User: A tryptophan stands out on the strands of this site, in a cellulose binding domain-containing protein from Mycobacterium. How does a 91-residue minibinder meet it?

Target: MISQWNTGFVANYEIANTGSTALDGWKLEFDLPADESVTRAWSSKLSKTGTHYVLTPESYNTTIAPGSSVTVGFQAAQTSTYSAPANCQLNGESCGDGPAPTASVRH

Starting binder: GKLIVIRYDKDDKDFIIEILIDGKVVVVFFFHVEDDGKIKSFVSINKLDEDEKDALEEAIELVKQYFEENADDDDEELLEYIIDFLRKQLN

Here is the predicted structure of the unmutated complex.
Amino acid sequence: MISQWNTGFVANYEIANTGSTALDGWKLEFDLPADESVTRAWSSKLSKTGTHYVLTPESYNTTIAPGSSVTVGFQAAQTSTYSAPANCQLNGESCGDGPAPTASVRH
Amino acid sequence: GKLIVIRYDKDDKDFIIEILIDGKVVVVFFFHVEDDGKIKSFVSINKLDEDEKDALEEAIELVKQYFEENADDDDEELLEYIIDFLRKQLN
């Protein structure tokens, strides 16, 4: 889910484990254009290289049990026209919008 | 335990409430005031459990105290909006 205004936006993602075994460790990646930047993240550790952002687990949400999920999110500033986060990947795989066999990201 | 963190960035016109239980962020409320005075709101989860609702009741009182200590005349509509929004989450 994204809520957007003239100078920024907030984004919320649900990382769901739809598989039958625990998901141990997750990494959520995405790109923002140079005129956007993450200013705060919650329920995750944030790192950045240029325009590429990585969210990794806190100590309490590293493992996602089968049928469970973790909610993460961030606030971003923008200095120009809004562009949604692009190139979403979860553990190196493209983020999905539909039913996923093992894990998916909803937004 | 329960921790309620309130941040108001007057330059960016962002008001943020984080509720933590046992060191974990369980819900985030975000409010932004646009240039025309309209308020955008966001909540990070769809439903709260009983412990989260108890913490939210405490957060409502802390938000009121925060505005009494830190607000100017322009903030009254934001306060009313936030309190109404938070109370709706208790239902």
């Amino acid at each position: 889910m994204i809520s957007q205004w003239n100078t920024g936006f907030v984004a919320n993602y649900e990382i769901a484990n739809t598989g039958s075994t625990a998901l141990d460790g997750w990494k959520l990646e995405f790109d923002l254009p140079a005129d956007e930047s993450v200013t705060r993240a919650w329920s995750s550790k944030l790192s950045k290289t240029g325009t590429h952002y990585v969210l990794t687990p806190e100590s309490y949400n590293t493992t996602i049990a089968p049928g469970s999920s973790v909610t993460v999110g961030f606030q971003a500033a923008q200095t120009s026209t809004y562009s949604a986060p692009a190139n979403c990947q979860l553990n190196g795989e493209s983020c999905g919008d539909g039913p996923a066999p093992t894990a998916s990201v909803r937004h | 335990g329960k921790l309620i963190v309130i941040r108001y960035d007057k330059d960016d016109k962002d008001f943020i409430i984080e509720i933590l239980i046992d060191g974990k962020v369980v819900v985030v409320f975000f409010f932004h005031v646009e240039d025309d005075g309209k308020i955008k709101s966001f909540v990070s989860i769809n439903k709260l459990d009983e412990d989260e609702k108890d913490a939210l009741e405490e957060a409502i009182e802390l938000v009121k105290q925060y505005f009494e200590e830190n607000a100017d005349d322009d903030d009254e509509e934001l306060l009313e909006y936030i309190i109404d929004f938070l109370r709706k989450q208790l239902n």

Advisor: That tryptophan, the target's Trp42, lies against binder Val28, while another, Trp5, meets binder Phe30, His32 and Glu34. All structures and binding outcomes here come from computation, not measurement.

User: Call the best design so far the parent. Binder Phe42 touches target Met1, Ser3, Val10 and Asn12. What is the expected outcome of F42L?

Advisor: Probably diminished binding. No reliable pose emerges; leucine may fit this broad patch less well than the ring.

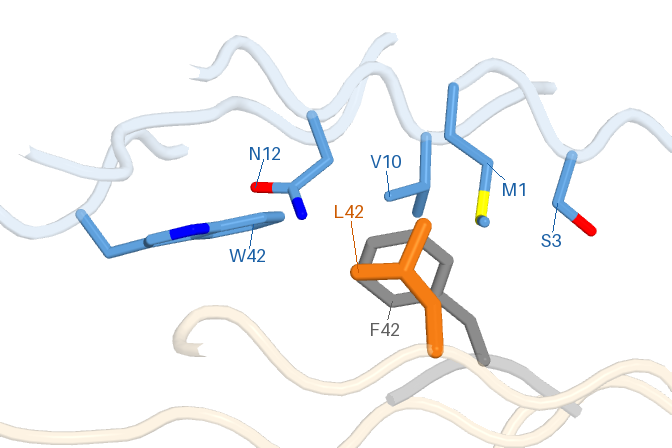
F42L near target Met1, Ser3, Val10 and Asn12, with the old side chain gray, the new orange and target residues blue. Each close-up shows one of several predicted models, with close polar atoms joined by dashes; the text counts only contacts that most of the models share.

User: Binder Val25 grazes target Ser43 and Tyr60; binder Phe15 and Asn46 make no lasting contact. Do F15L, V25P and N46Q together improve on the parent?

Advisor: No, they are a predicted step backward. The binder's placement is uncertain, and no single replacement can be blamed.

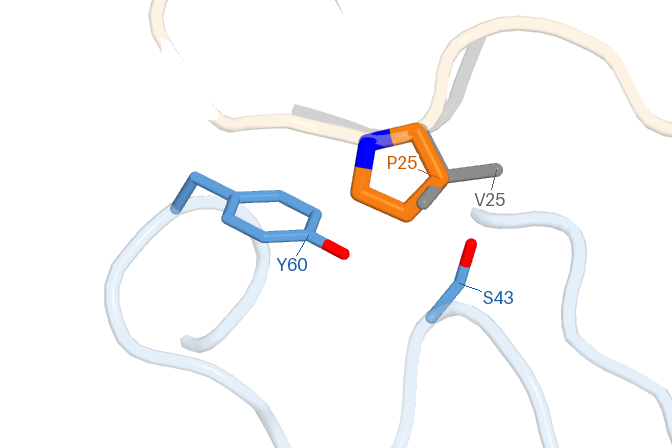
V25P beside target Ser43 and Tyr60.

User: Binder Phe30 rests on target Trp5, Val10 and Gln75. Does F30S help or hurt?

Advisor: It hurts predicted binding badly, leaving no dependable pose. Small, polar serine probably leaves this largely hydrophobic patch uncovered.

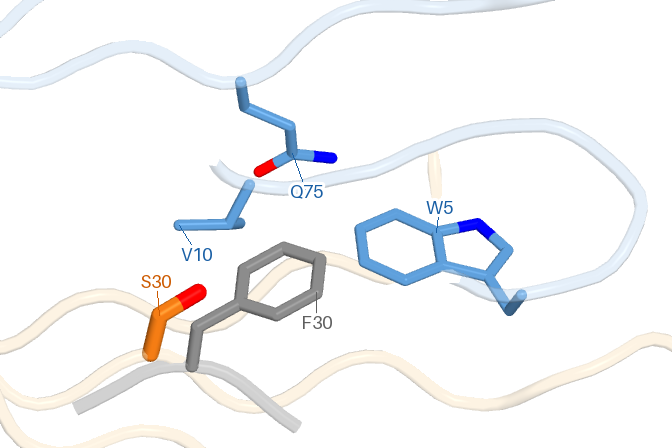
F30S beside target Trp5, Val10 and Gln75.

User: Binder Ile16 touches target Arg40, binder Val25 grazes target Ser43 and Tyr60, and the binder's loop residue Lys47 has no steady partner. What should I16L, V25P and K47P do?

Advisor: Probably diminish binding. Without a settled pose, contacts cannot explain why.

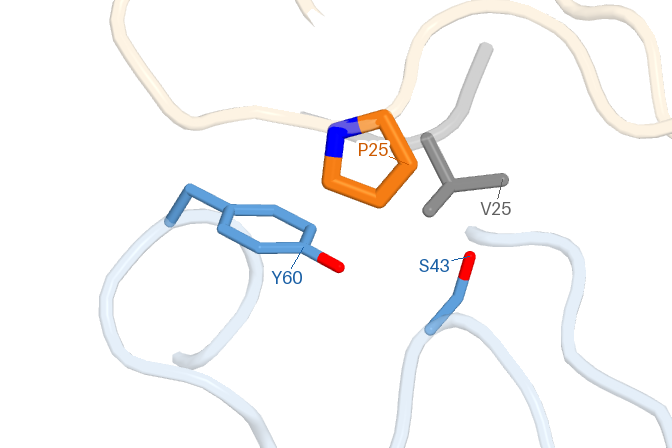
V25P with target Ser43 and Tyr60.

User: Binder Lys40 brushes target Ser3 and Gln4. Is K40R an improvement?

Advisor: No, it is a predicted setback, with uncertain placement. The charge is retained, so arginine's broader tip may be the difficulty.

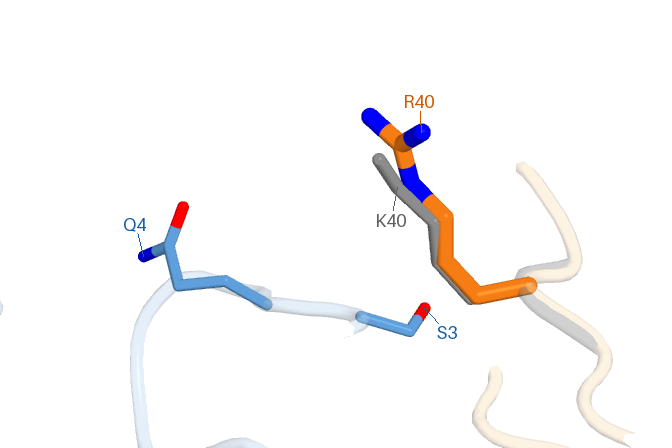
K40R overlaid on the parent's pose, near target Ser3 and Gln4.

User: Binder His32 lies against target Trp5 and hydrogen-bonds to it. Does H32F help or hurt?

Advisor: It hurts greatly in the prediction, and no clear pose remains. Phenylalanine keeps a ring but lacks histidine's nitrogens, suggesting that the polar interaction matters.

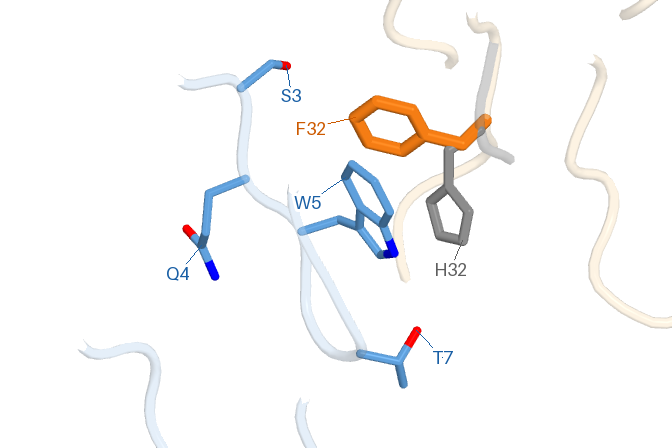
H32F overlaid on the parent's pose, near target Gln4 and Trp5.

User: Binder Ile16, Val25 and Lys40 still sit by target Arg40, Tyr60 and Gln4, respectively. What is expected from I16L, V25P and K40F?

Advisor: Probably weaker binding. The pose is unresolved, and this round cannot separate the replacements.

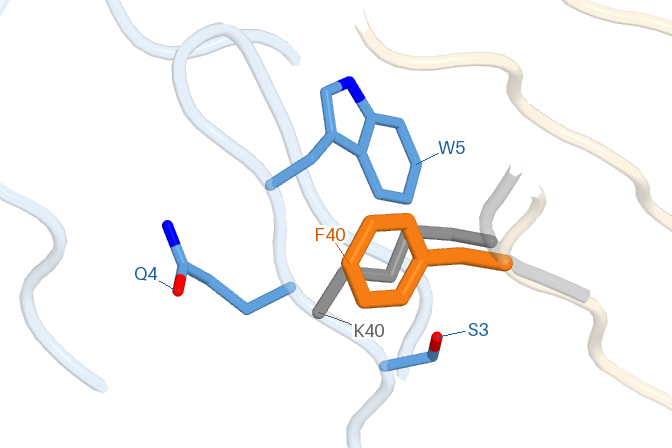
K40F beside target Ser3, Gln4 and Trp5.

User: Is V25P alone an improvement, given valine's light contact with target Ser43 and Tyr60?

Advisor: Yes, predicted binding improves, making this the parent. Binder Pro25 settles against Tyr60, plausibly because proline's ring suits an aromatic face. The earlier combinations therefore probably suffer from their other replacements.

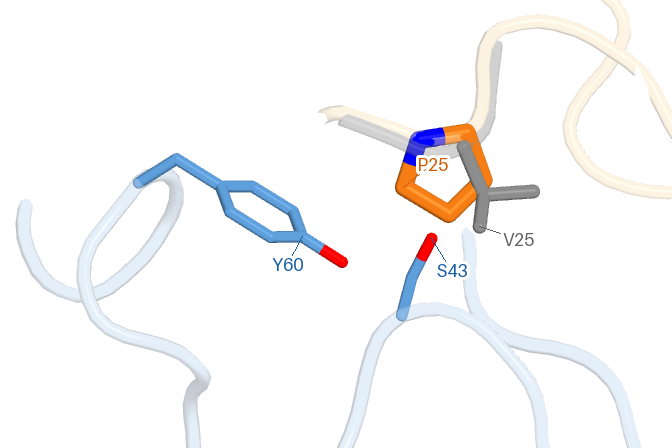
V25P next to target Ser43 and Tyr60.

User: Binder Ser44 hydrogen-bonds to target Asn12 and touches Trp42. Does S44L help or hurt?

Advisor: It helps predicted binding greatly and is carried forward. Leu44 contacts target Val10, Ala11 and Trp42, probably filling a hydrophobic space, while its backbone bonds to Asn12. Binder Ile16 also gains contact with Trp42, though binder Arg7 and Ile45 lose their packing against target Arg40 and Val72, respectively.

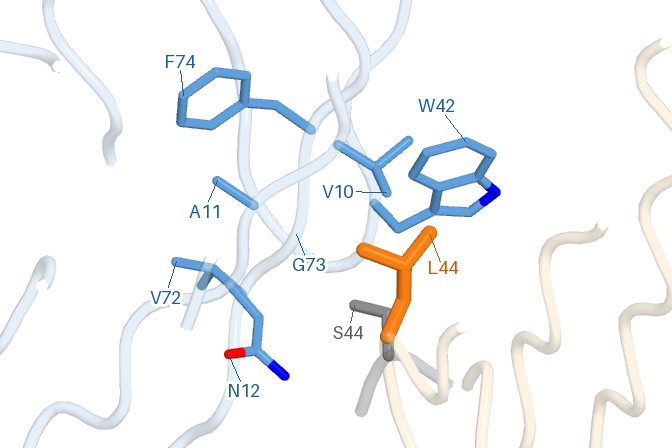
S44L among target Val10, Ala11, Asn12 and Trp42.

User: Binder Phe42 now spans target Met1 to Ser3 and Val10 to Asn12. What should F42L do in this parent?

Advisor: Probably diminish binding sharply. Again there is no trustworthy pose, suggesting that leucine's shape remains a poor match despite the improved packing nearby.

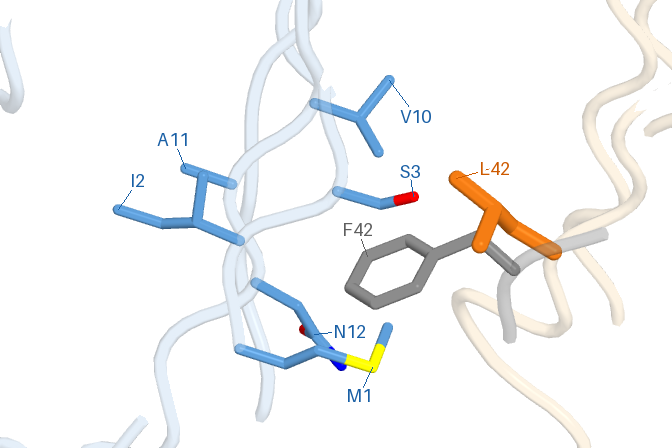
F42L beside target Met1 to Ser3 and Val10 to Asn12.

User: Binder Ile16 now leans on target Trp42. Is I16L an improvement?

Advisor: No, it is a large predicted step backward, without a reliable pose. The two residues are the same size, so isoleucine's branching near the backbone may better suit the strand or the tryptophan.

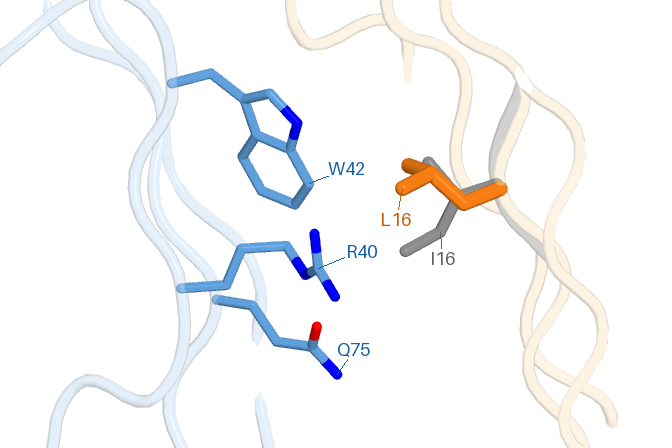
I16L overlaid on the parent's pose, near target Arg40, Trp42 and Gln75.

User: Binder Glu18 hydrogen-bonds to target Trp42, which binder Val28 also touches, and binder Lys40 bonds to target Gln4's backbone. Do E18Q, V28I and K40M help or hurt?

Advisor: They hurt predicted binding severely, and placement becomes uncertain. Methionine cannot donate lysine's hydrogen bond, and the fit around Trp42 may suffer, but neither cause is isolated.

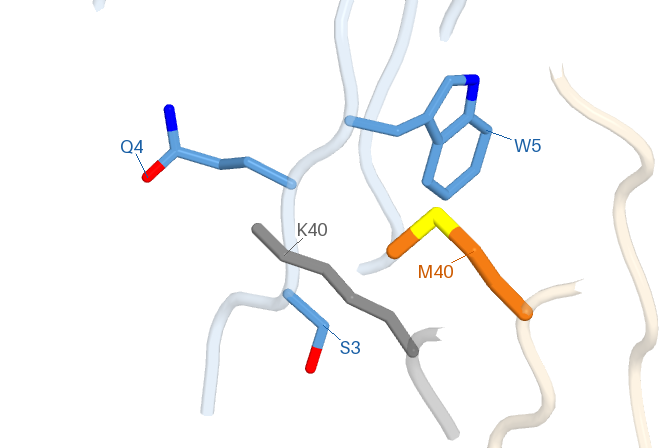
K40M beside target Ser3, Gln4 and Trp5.

User: Binder Lys24 touches target Tyr60, binder Phe42 covers the same patch as before, and binder Lys47 hydrogen-bonds to target Ser69. What is expected from K24R, F42M and K47Q?

Advisor: Probably improved binding, and all three enter the parent. Arg24 and Met42 keep their predecessors' partners, while Gln47 only brushes target Thr71. Flexible, unbranched methionine may adapt where leucine cannot, but the credit belongs to the set.

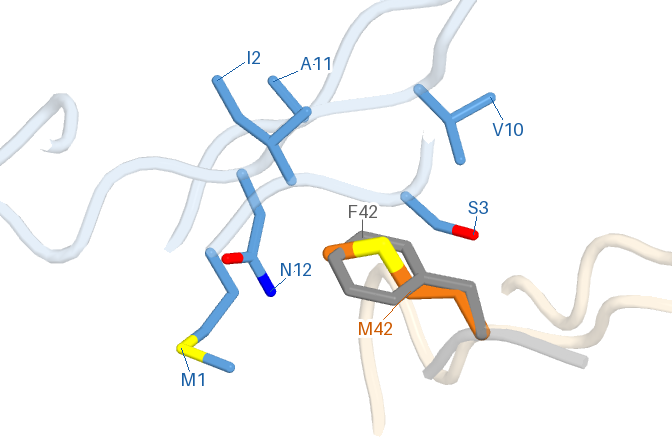
F42M beside target Met1 to Ser3 and Val10 to Asn12.

User: Binder Pro25 rests against target Tyr60. Is P25I an improvement?

Advisor: No, it is predicted to be on par, so proline stays. Ile25 makes a backbone hydrogen bond to Tyr60, and binder Ile45 reaches target Thr71, perhaps offsetting the lost proline packing.

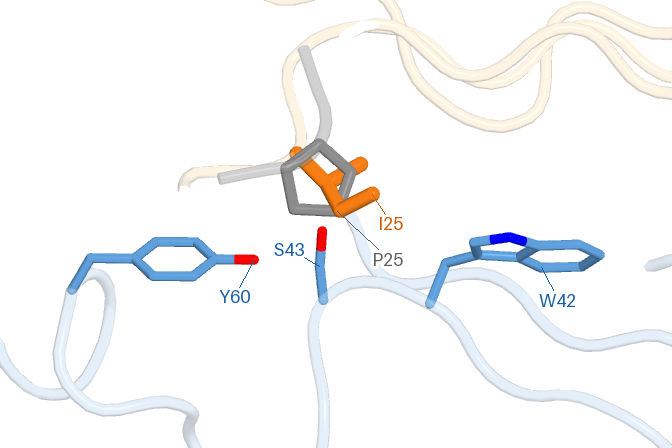
P25I near target Trp42, Ser43 and Tyr60.

User: Binder Phe30 still meets target Trp5, Val10 and Gln75. Does F30Y help or hurt?

Advisor: It hurts computed binding greatly. Tyr30 keeps those partners and adds a hydrogen bond to Gln75, while binder Ile16 loses target Arg40. These contacts hardly explain such a drop; burying the hydroxyl may be costly.

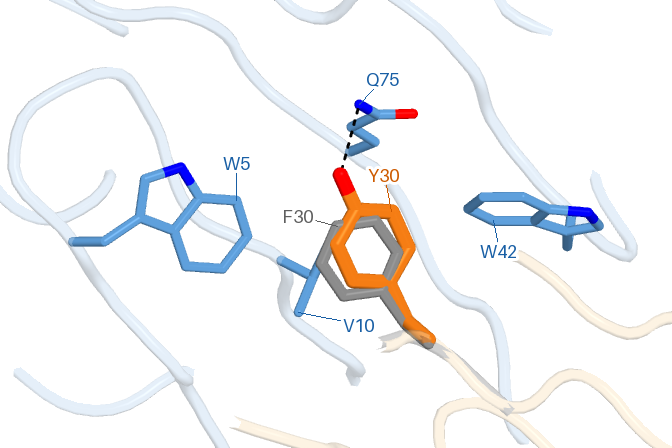
F30Y among target Trp5, Val10, Trp42 and Gln75.

User: Binder Leu44 contacts target Val10, Ala11 and Trp42, with a backbone bond to Asn12. What is the expected outcome of L44F?

Advisor: Probably much weaker binding. Phe44 touches target Val10, Asn12, Trp42 and Gly73, but the backbone bond disappears and binder Ile45 leaves Trp42. The larger ring may wedge the strands apart.

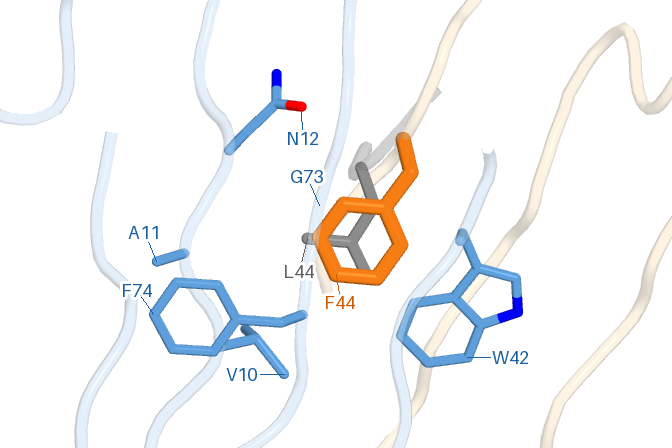
L44F among target Val10, Asn12, Trp42 and Gly73.

User: Binder Arg7 sits near target Arg40, another positive charge. Is R7A an improvement?

Advisor: No, predicted binding falls. Ala7 has no steady partner; binder Glu18 gains a salt bridge to Arg40, but binder Ile16 loses its contact there. Arginine may support the local packing enough to outweigh any repulsion.

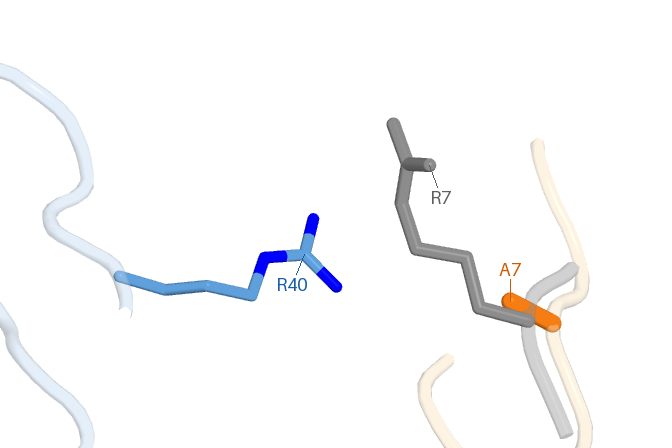
R7A near target Arg40.

User: Binder Arg7 neighbors target Arg40, binder Arg24 touches target Tyr60, and binder Met42 covers target Met1 to Ser3 and Val10 to Asn12. Do R7F, R24K and M42L help or hurt?

Advisor: They hurt predicted binding heavily, leaving no convincing pose. Leu42 is suspect given earlier rounds, though the other replacements may contribute.

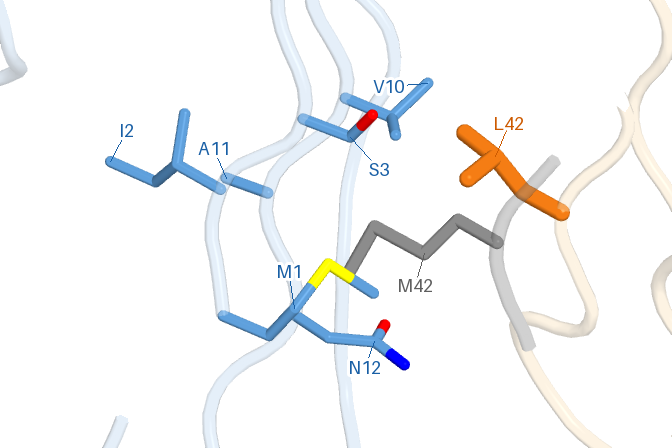
M42L beside target Met1 to Ser3 and Val10 to Asn12.

User: Which design is best overall?

Advisor: The one carrying K24R, V25P, F42M, S44L and K47Q. It has a confidently modelled interface and is predicted to bind far better than the start.

Final binder: GKLIVIRYDKDDKDFIIEILIDGRPVVVFFFHVEDDGKIKSMVLINQLDEDEKDALEEAIELVKQYFEENADDDDEELLEYIIDFLRKQLN

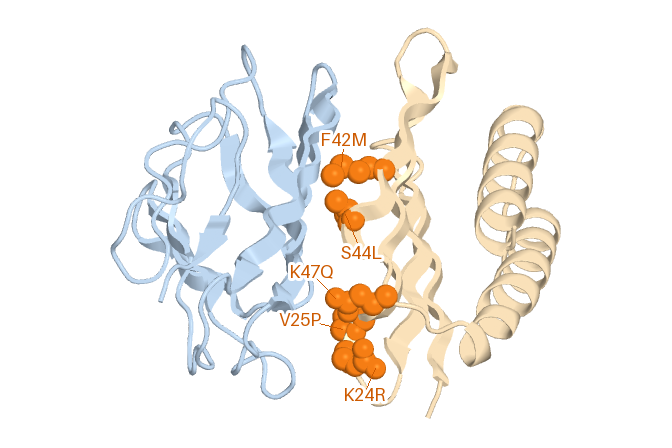
The final complex, with the target pale blue, the binder pale orange and side chains changed from the start as orange spheres.

User: What does this target want from a binder?

Advisor: The predictions favor closely fitted hydrophobic side chains on a sheet whose backbone bonds to target Asn12. At binder position 44, against target Val10, Ala11 and Trp42, they favor leucine over small serine or bulky phenylalanine. Binder position 42 accepts methionine or phenylalanine, but disfavors leucine.

Around target Trp5, they favor binder Phe30 over serine or tyrosine, and hydrogen-bonding His32 over phenylalanine. Beside target Trp42, binder Ile16 is preferred to leucine. Binder Glu18 and Val28 also meet that ring, though neither is tested alone. At target Tyr60, binder Pro25 and Ile25 serve about equally.

They also favor keeping binder Lys40, which bonds to target Gln4's backbone, and binder Arg7, despite the nearby like charge. Avoid assuming that a similar side chain is harmless, or that an extra hydrogen bond or salt bridge will improve predicted binding.